# Fitting a minibinder to ZnuA

The binder covers a largely nonpolar surface of helices and neighbouring loops on ZnuA, the high-affinity zinc uptake system protein of *Veronia nyctiphanis*.

Target sequence: MWLGPDQALAIAKAITKQLVTVDAKNADYYHSNLQKVTKDIEVAKGEIKARLSNYTNQGYFVFHDAYGYFEEAFGLKQTGHFTVDPDRKPGAKTLVKIREALVKNQAQCVFTEPQFNDGFVKSVSKHTKTKVVALDPLGISIPKNGRYVDFLYSLGNKFTECFER

Starting binder, 70 residues: SRIIFRFQLRNGTPLYVQFVRDGEDEDDIYRLKLYIEGGISFKFRSPKELLRDVLRPLRLIIDELVPPPQ

Here is the predicted structure of the unmutated complex.
């Protein structure tokens, strides 16, 4: 999910401005909805930042490189990723490089994505001190009537789970 | 008719978010197409795949701003 909290808020404001322009009779409705979304994002951003602030120097690998804006918002620095396209198997040289980094304790965490074919992630992490935690980048666990911040909290909770002990 | 939003992402790439009215009762229905300026576009195999794989977080925000009809 390439949409971080700051990008989500900027997009929400821009969409609301256009909705008010084309549907002015419902302007108060759209502004009220924006206000709720804005508050929810600001609250979530503050809470997740507070929880992750102690772990900004932790090394980690993600399965696919889809978390850049989330990482920027919370001061996280990715050590690396297995692929940029989750429908493609990583090359053998990539797997060897990641295995070597894990054996050298250059990362405390490896994040898997069970929705994709990620079995090699567990294999590469085997017999290392690295913790393996599953992420839900597609938001499958988030109900259709859920909020964007539910997705943001889900990620924040998984990163915290992995970095804690 | 179409409504197009333009944003600049962190890497300098513009993001175009397009509402396209679709269906018989078009006043209450908007569909989202996503374009990234610079010749990048996304093709999806199904409407559900589009919403899940690329636009799901954005769709959650849009549904909070413009709830779909019941």
């Amino acid at each position: 999910m390439w949409l971080g909290p700051d990008q989500a808020l900027a997009i929400a404001k821009a969409i609301t401005k256009q909705l008010v322009t084309v549907d002015a009779k419902n302007a108060d409705y759209y502004h009220s909805n924006l206000q709720k979304v804005t508050k929810d994002i600001e609250v979530a951003k503050g809470e997740i930042k507070a929880r992750l602030s102690n772990y900004t120097n932790q090394g980690y690998f993600v399965f696919h490189d889809a978390y850049g804006y989330f990482e920027e918002a919370f001061g996280l620095k990715q050590t690396g990723h297995f692929t940029v396209d989750p429908d493609r198997k990583p090359g053998a040289k990539t797997l060897v490089k990641i295995r070597e980094a894990l054996v050298k304790n250059q990362a405390q965490c490896v994040f898997t994505e069970p929705q994709f074919n990620d079995g090699f992630v567990k294999s590469v992490s085997k017999h290392t001190k690295t913790k393996v935690v599953a992420l839900d980048p597609l938001g499958i666990s988030i109900p259709k009537n859920g909020r964007y911040v539910d997705f943001l909290y889900s990620l924040g909770n998984k990163f915290t789970e992995c970095f804690e002990r | 008719s179409r409504i197009i939003f333009r944003f600049q992402l962190r890497n300098g790439t513009p993001l175009y978010v397009q509402f396209v009215r679709d269906g018989e009762d078009e006043d209450d229905i908007y569909r989202l197409k996503l374009y990234i300026e610079g010749g990048i576009s996304f093709k999806f195999r199904s409407p559900k795949e589009l919403l899940r794989d690329v636009l799901r977080p954005l769709r959650l925000i849009i549904d909070e701003l413009v709830p779909p009809p019941q």

All structures and binding outcomes here are computational predictions, not experimental measurements. At the start, the binder's helix lays P57, I61 and L65 along a track running from target L3 and Y148 to I15 and L34, while its strands cover target W2, I11 and Q18.

Each trial mutates the template, meaning the best design so far, which changes only where stated. Mutated residues belong to the binder, and their contact partners to the target.

## The binder helix and its neighbouring strands

What follows from F7→M, L60→K, I61→V and V66→F? The variant is about level with the template by the score. The original residues touch target I11, R147, Y148, A8, A12 and L19, but the variant cannot be placed reliably, so contacts do not explain the tie.

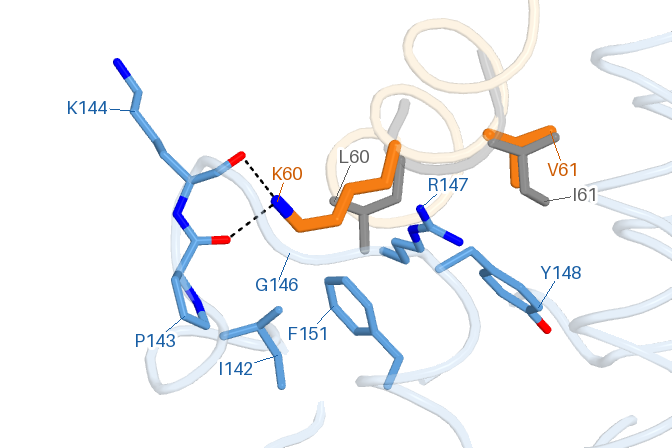
L60→K and I61→V near target R147, Y148 and F151, with old side chains gray, new ones orange and target residues blue. These views use one predicted model apiece and draw its polar contacts as dashes; the discussion ignores those that don't recur across predictions.

What does I40→P do in a binder loop? It outperforms the template in silico and replaces it. I40 has no stable partner, whereas proline rests on target A10. Binder L9, I36 and R56 also gain contacts with target L19, A14 and F151, respectively, so a stiffer loop may help seat the wider interface.

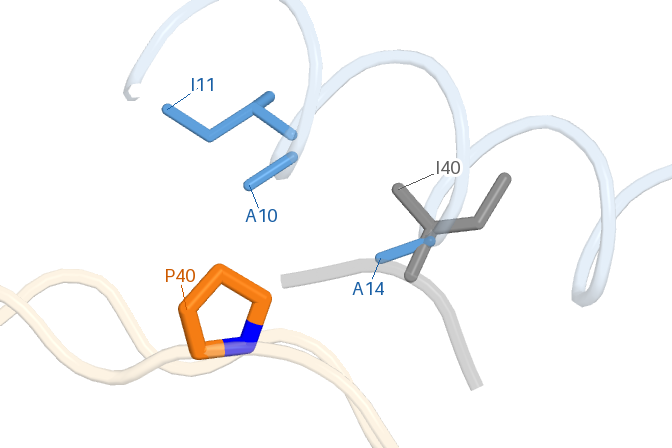
I40→P near target A10, I11 and A14, with the old binder laid onto the new pose.

How do F42→S, R45→S, L60→E and L65→V fare? The variant is less likely to bind, by the model. In the template, F42 covers target W2, Q7 and I11, R45 hydrogen-bonds to the D65 backbone, and the leucines meet Y148 and I15, among others. Lost nonpolar bulk is a plausible cause, though the new pose is uncertain.

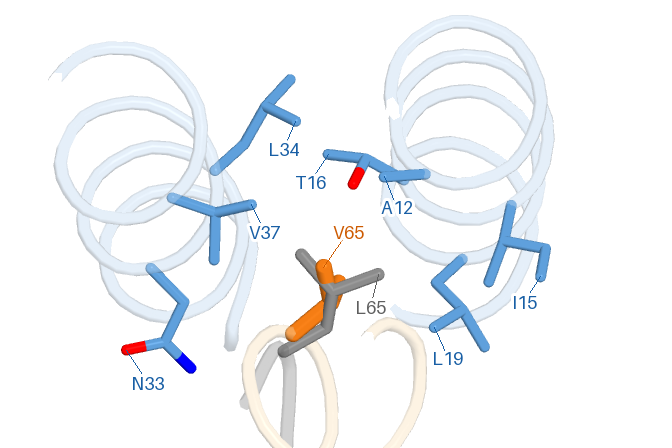
L65→V near target A12, I15 and L34.

What about P40→T, F44→M, R52→Y and L65→Y? This set is far inferior by the score. It replaces side chains lying against target A10, W2, P86 and I15, respectively. Tyrosine may be too large for the L65 site, but there is no dependable pose to show it.

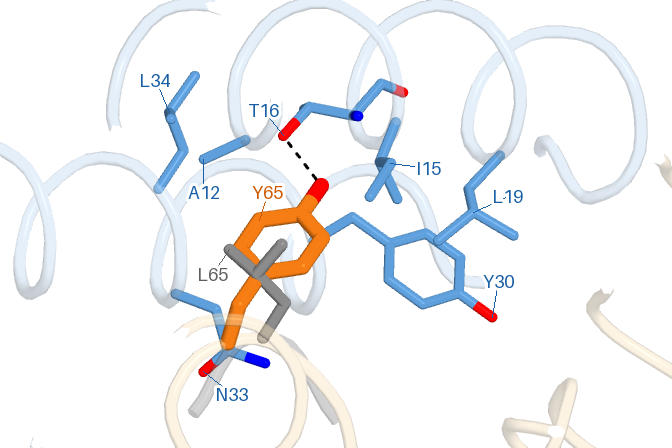
L65→Y near target I15, Y30 and L34.

How do I36→V, E37→R, G39→Y and D53→L compare? They underperform in silico. Only I36 has firm contacts beforehand, with target A14 and I15, while G39 and D53 merely graze the surface. With the new placement unresolved, the cause stays open.

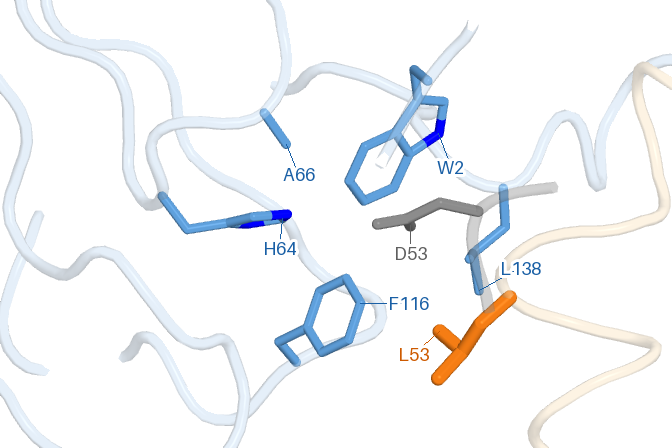
D53→L near target W2, H64 and A66.

What does F42→L do alone? The design is about as likely to bind, by the model, and the template keeps F42. Leucine retains target Q7 and trades W2 and I11 for Y69, while the binder helix loses contacts with G146 and F151 at positions 56 and 60. The aromatic ring seems dispensable.

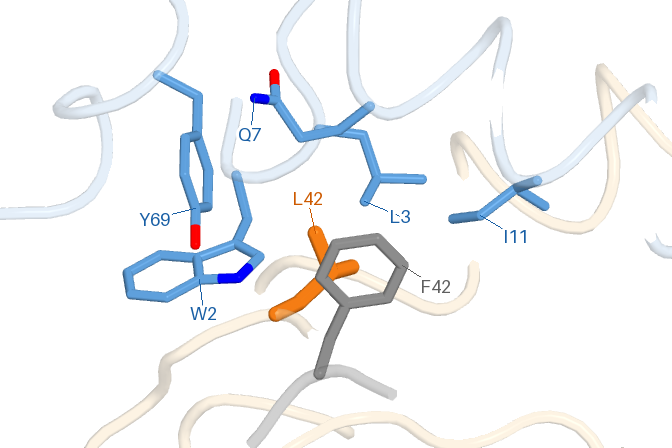
F42→L near target W2, Q7, I11 and Y69.

And if F42→L comes with P14→I, G39→Y and L65→V? The variant is inferior by the score and has no reliable pose. Since F42→L alone is neutral, suspicion falls on its companions. Valine may be too short to fill leucine's place among target A12, I15 and L34.

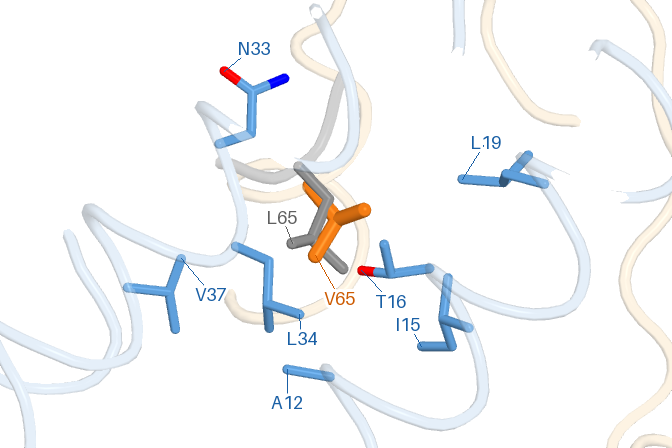
L65→V near target I15, N33 and L34.

## The target's N terminus and the region around Y148

What comes of D27→P, L50→Q, D53→A and P57→E? The design is more likely to bind, by the model, and becomes the template. P57 offers only packing, whereas E57 keeps target L3 and F151 and hydrogen-bonds to the backbone of W2 and L3. A carboxylate suits exposed backbone NH groups, which may explain the gain, although no mutation is isolated. Q50 and A53 only brush the target, and P27 has no steady partner.

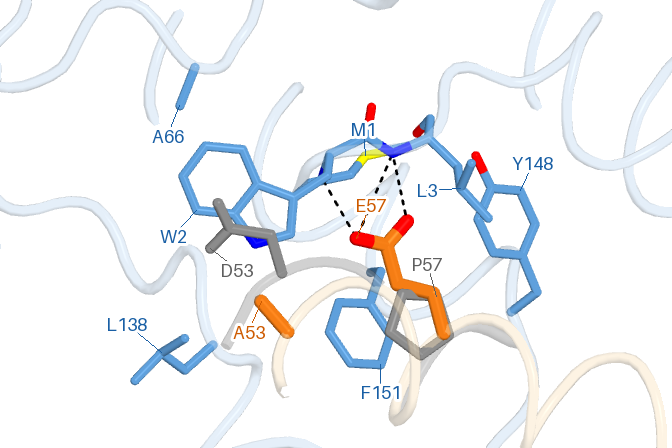
P57→E and D53→A near target M1, W2, L3 and L138.

Where do R56→I, E57→D, L60→T and L65→Q lead? They underperform badly in silico, with no trustworthy pose. Isoleucine cannot reproduce the R56 hydrogen bonds to the backbone of target G139 and I142, aspartate shortens the reach toward W2, and glutamine brings polarity to a nonpolar site. Any of these could contribute.

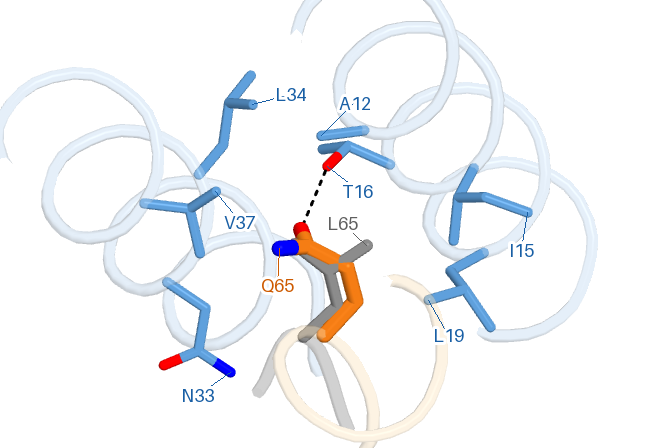
L65→Q near target A12, I15 and L34.

What is the effect of R10→L, F44→M, R45→T and L65→E? Binding is much less likely, by the model. R10 and R45 previously touch target Y29 and V84. The variant's placement is uncertain, but burying a charge where L65 meets A12, I15 and L34 would probably be costly.

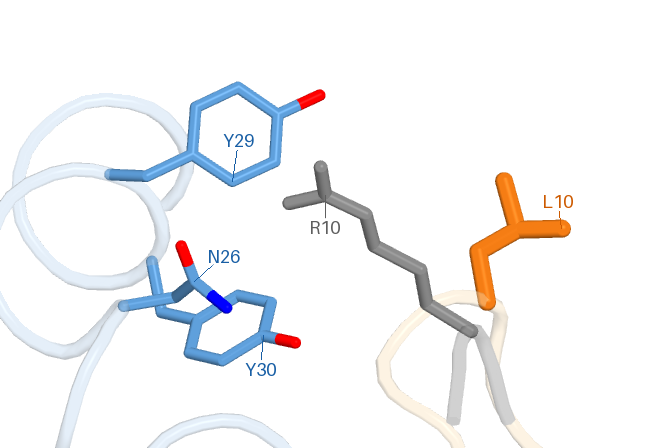
R10→L near target N26, Y29 and Y30, with the variant laid onto the earlier design's pose.

How do G39→A, V54→I, L60→A and E64→Q perform? They are superior by the score, and all are carried forward. Q64 preserves the packing against target V37 and R147 and the hydrogen bond to the Y148 backbone, while removing a negative charge near D40. That relief may drive the gain, since A39 still only skims A14, and I54 and A60 touch less than their predecessors.

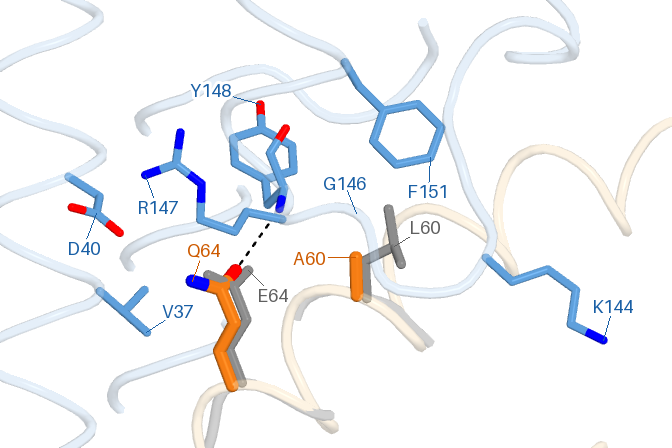
E64→Q and L60→A near target D40, R147 and Y148.

What happens with L32→A, F42→M, R45→Y and E57→D? The variant is far inferior by the score. Y45 loses the salt bridge to target D65, and the shorter D57 hydrogen-bonds to L3 but no longer to W2. M42 keeps only I11, and A32 loses its faint contacts. These losses may add up.

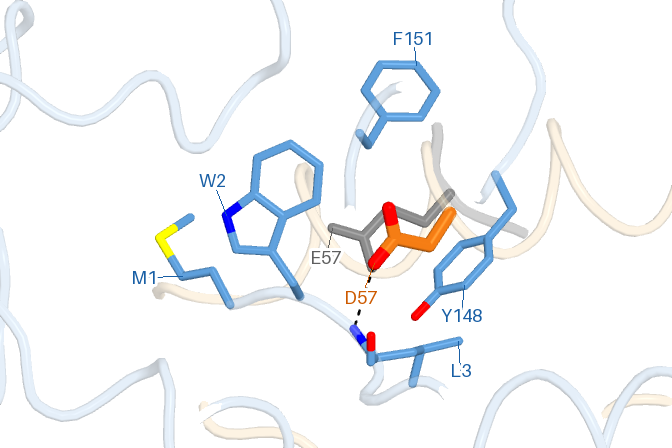
E57→D near target M1, W2 and L3.

How does the design respond to F44→L, A53→E, R56→L and E57→L? It underperforms heavily in silico. The pose shifts, L44 gives up target W2, L3 and Y69, and E53 approaches the like-charged E113. Leucines 56 and 57 still pack but lose the hydrogen bonds to the target backbone, suggesting that nonpolar contact alone is insufficient here.

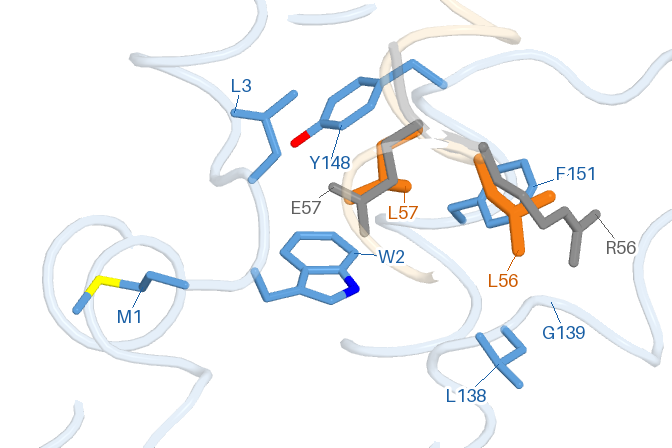
E57→L and R56→L near target W2, L3, L138 and G139.

## The binder loops and both ends of its helix

What results from R10→P, F42→I, E49→D and R56→E? The variant outperforms in silico and becomes the template. In a shifted pose, P10 adds target Y29 to Y30, I42 moves onto A14, I15 and Q18, and D49 gains a hydrogen bond to H64. Binder N11 also bonds to the backbone of target V22. Together these gains appear to outweigh the lost backbone bonds of R56.

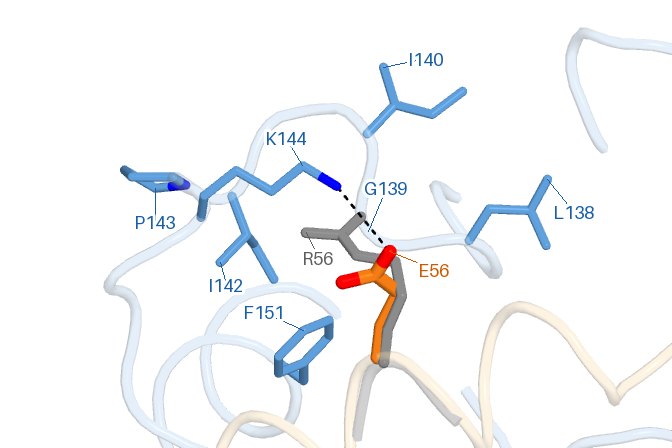
R56→E near target G139, I142 and F151.

What do L9→Y, P10→A, I54→P and L65→F bring? The design is far less likely to bind, by the model. The pose shifts, and although Y9 keeps target L19 and F65 touches more than leucine does, binder A10 loses target Y29 and Y30, and P54 loses W2. Position 65 also loses its backbone bond to N33. Proline may distort the binder helix.

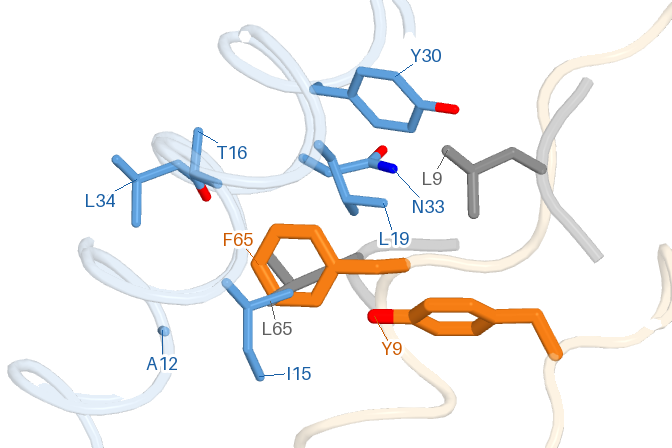
L65→F and L9→Y near target I15, L19 and N33.

How do I36→V, E37→Q, E56→A and E57→K turn out? They are markedly inferior by the score. V36 loses target Q18 and L19, while A56 retains F151. K57 bonds to the backbone of P137 instead of W2 and L3, probably because lysine cannot accept hydrogen bonds as glutamate does.

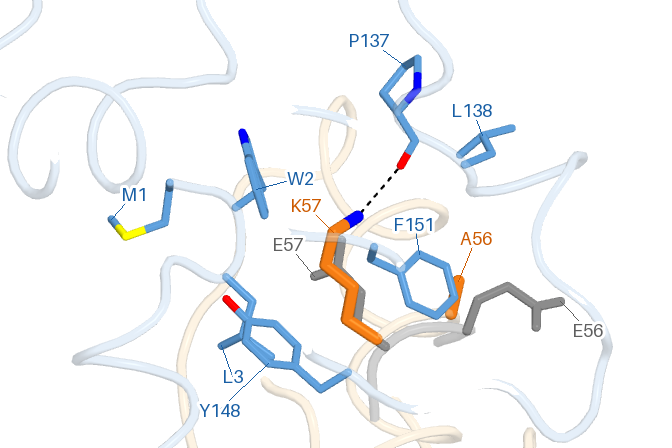
E57→K and E56→A near target W2, L3, P137 and F151.

What does L55→V do by itself? It underperforms by a wide margin in silico. Neither side chain steadily touches the target, yet binder P10 loses target Y29 and Y30. The effect is presumably indirect, as the smaller, β-branched valine may weaken the helix or its packing within the binder.

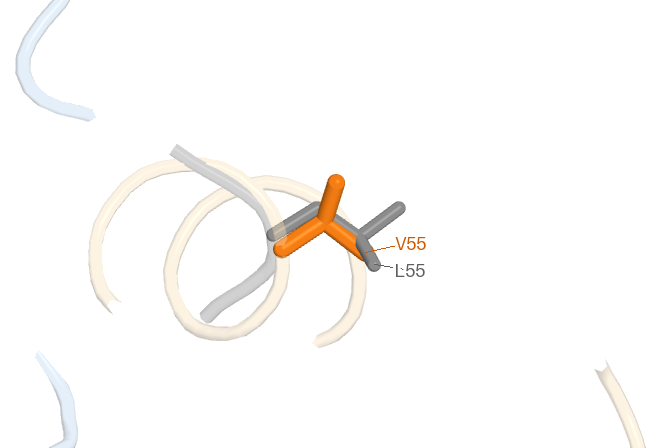
L55→V, with no target residue close enough to be drawn.

Where do N11→Y, G38→L, P40→S and Q64→I leave the design? It is much less likely to bind, by the model. N11 and Q64 hydrogen-bond to the backbone of target V22 and Y148, respectively, while G38 and P40 make only light contact. Losing the amides may matter, but no reliable pose confirms this.

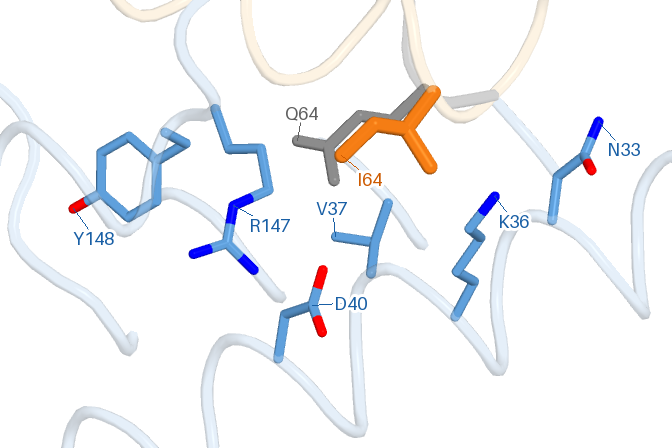
Q64→I near target V37, R147 and Y148.

What does R52→A change? The variant is far inferior by the score. Arginine lies against target L138, which alanine scarcely reaches, and binder F44 loses target I11. Other contacts form along the helix, so contacts alone do not explain the size of the drop.

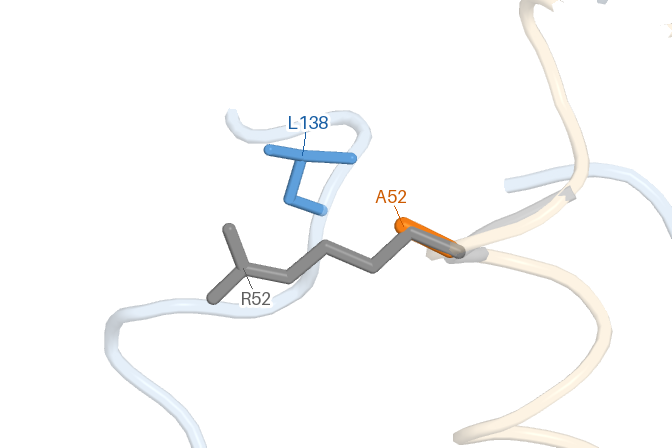
R52→A near target L138.

## The interface as a whole

The best design is the template formed by adding R10→P, F42→I, E49→D and R56→E, and it is far superior to the start by the score. It also carries D27→P, G39→A, I40→P, L50→Q, D53→A, V54→I, P57→E, L60→A and E64→Q.

Final sequence: SRIIFRFQLPNGTPLYVQFVRDGEDEPDIYRLKLYIEGAPSIKFRSPKDQLRAILEELRAIIDQLVPPPQ

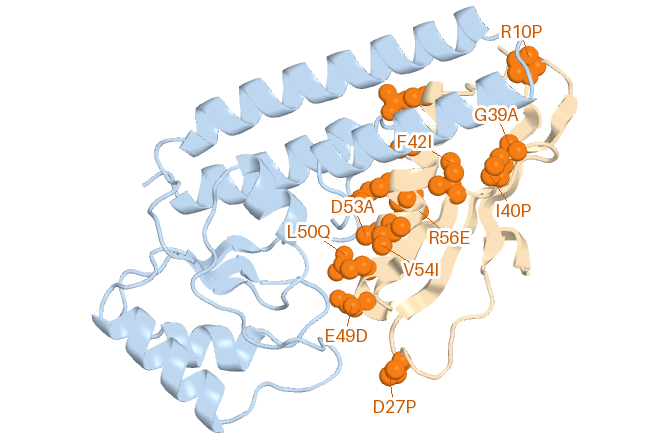
The final complex, with the target pale blue, the binder pale orange and side chains that differ from the start as orange spheres.

The predictions favor nonpolar cover for the target's helices: binder I61 against A8, A12 and Y148, L65 among A12, I15 and L34, and I36 and I42 around Q18. They also favor loop prolines at binder positions 10 and 40.

The preferred polar anchors are glutamate at 57 for the backbone of target W2 and L3, neutral glutamine at 64 near target D40, asparagine at 11 for target V22, and binder D49 and Q50 for target H64. Most of these preferences are inferred from contacts and grouped mutations.

Single mutations argue for keeping binder R52 and L55, despite their sparse or absent target contacts. More tentatively, the predictions favor avoiding proline at 54, a shorter, nonpolar or positive side chain at 57, and a smaller, polar or aromatic one at 65.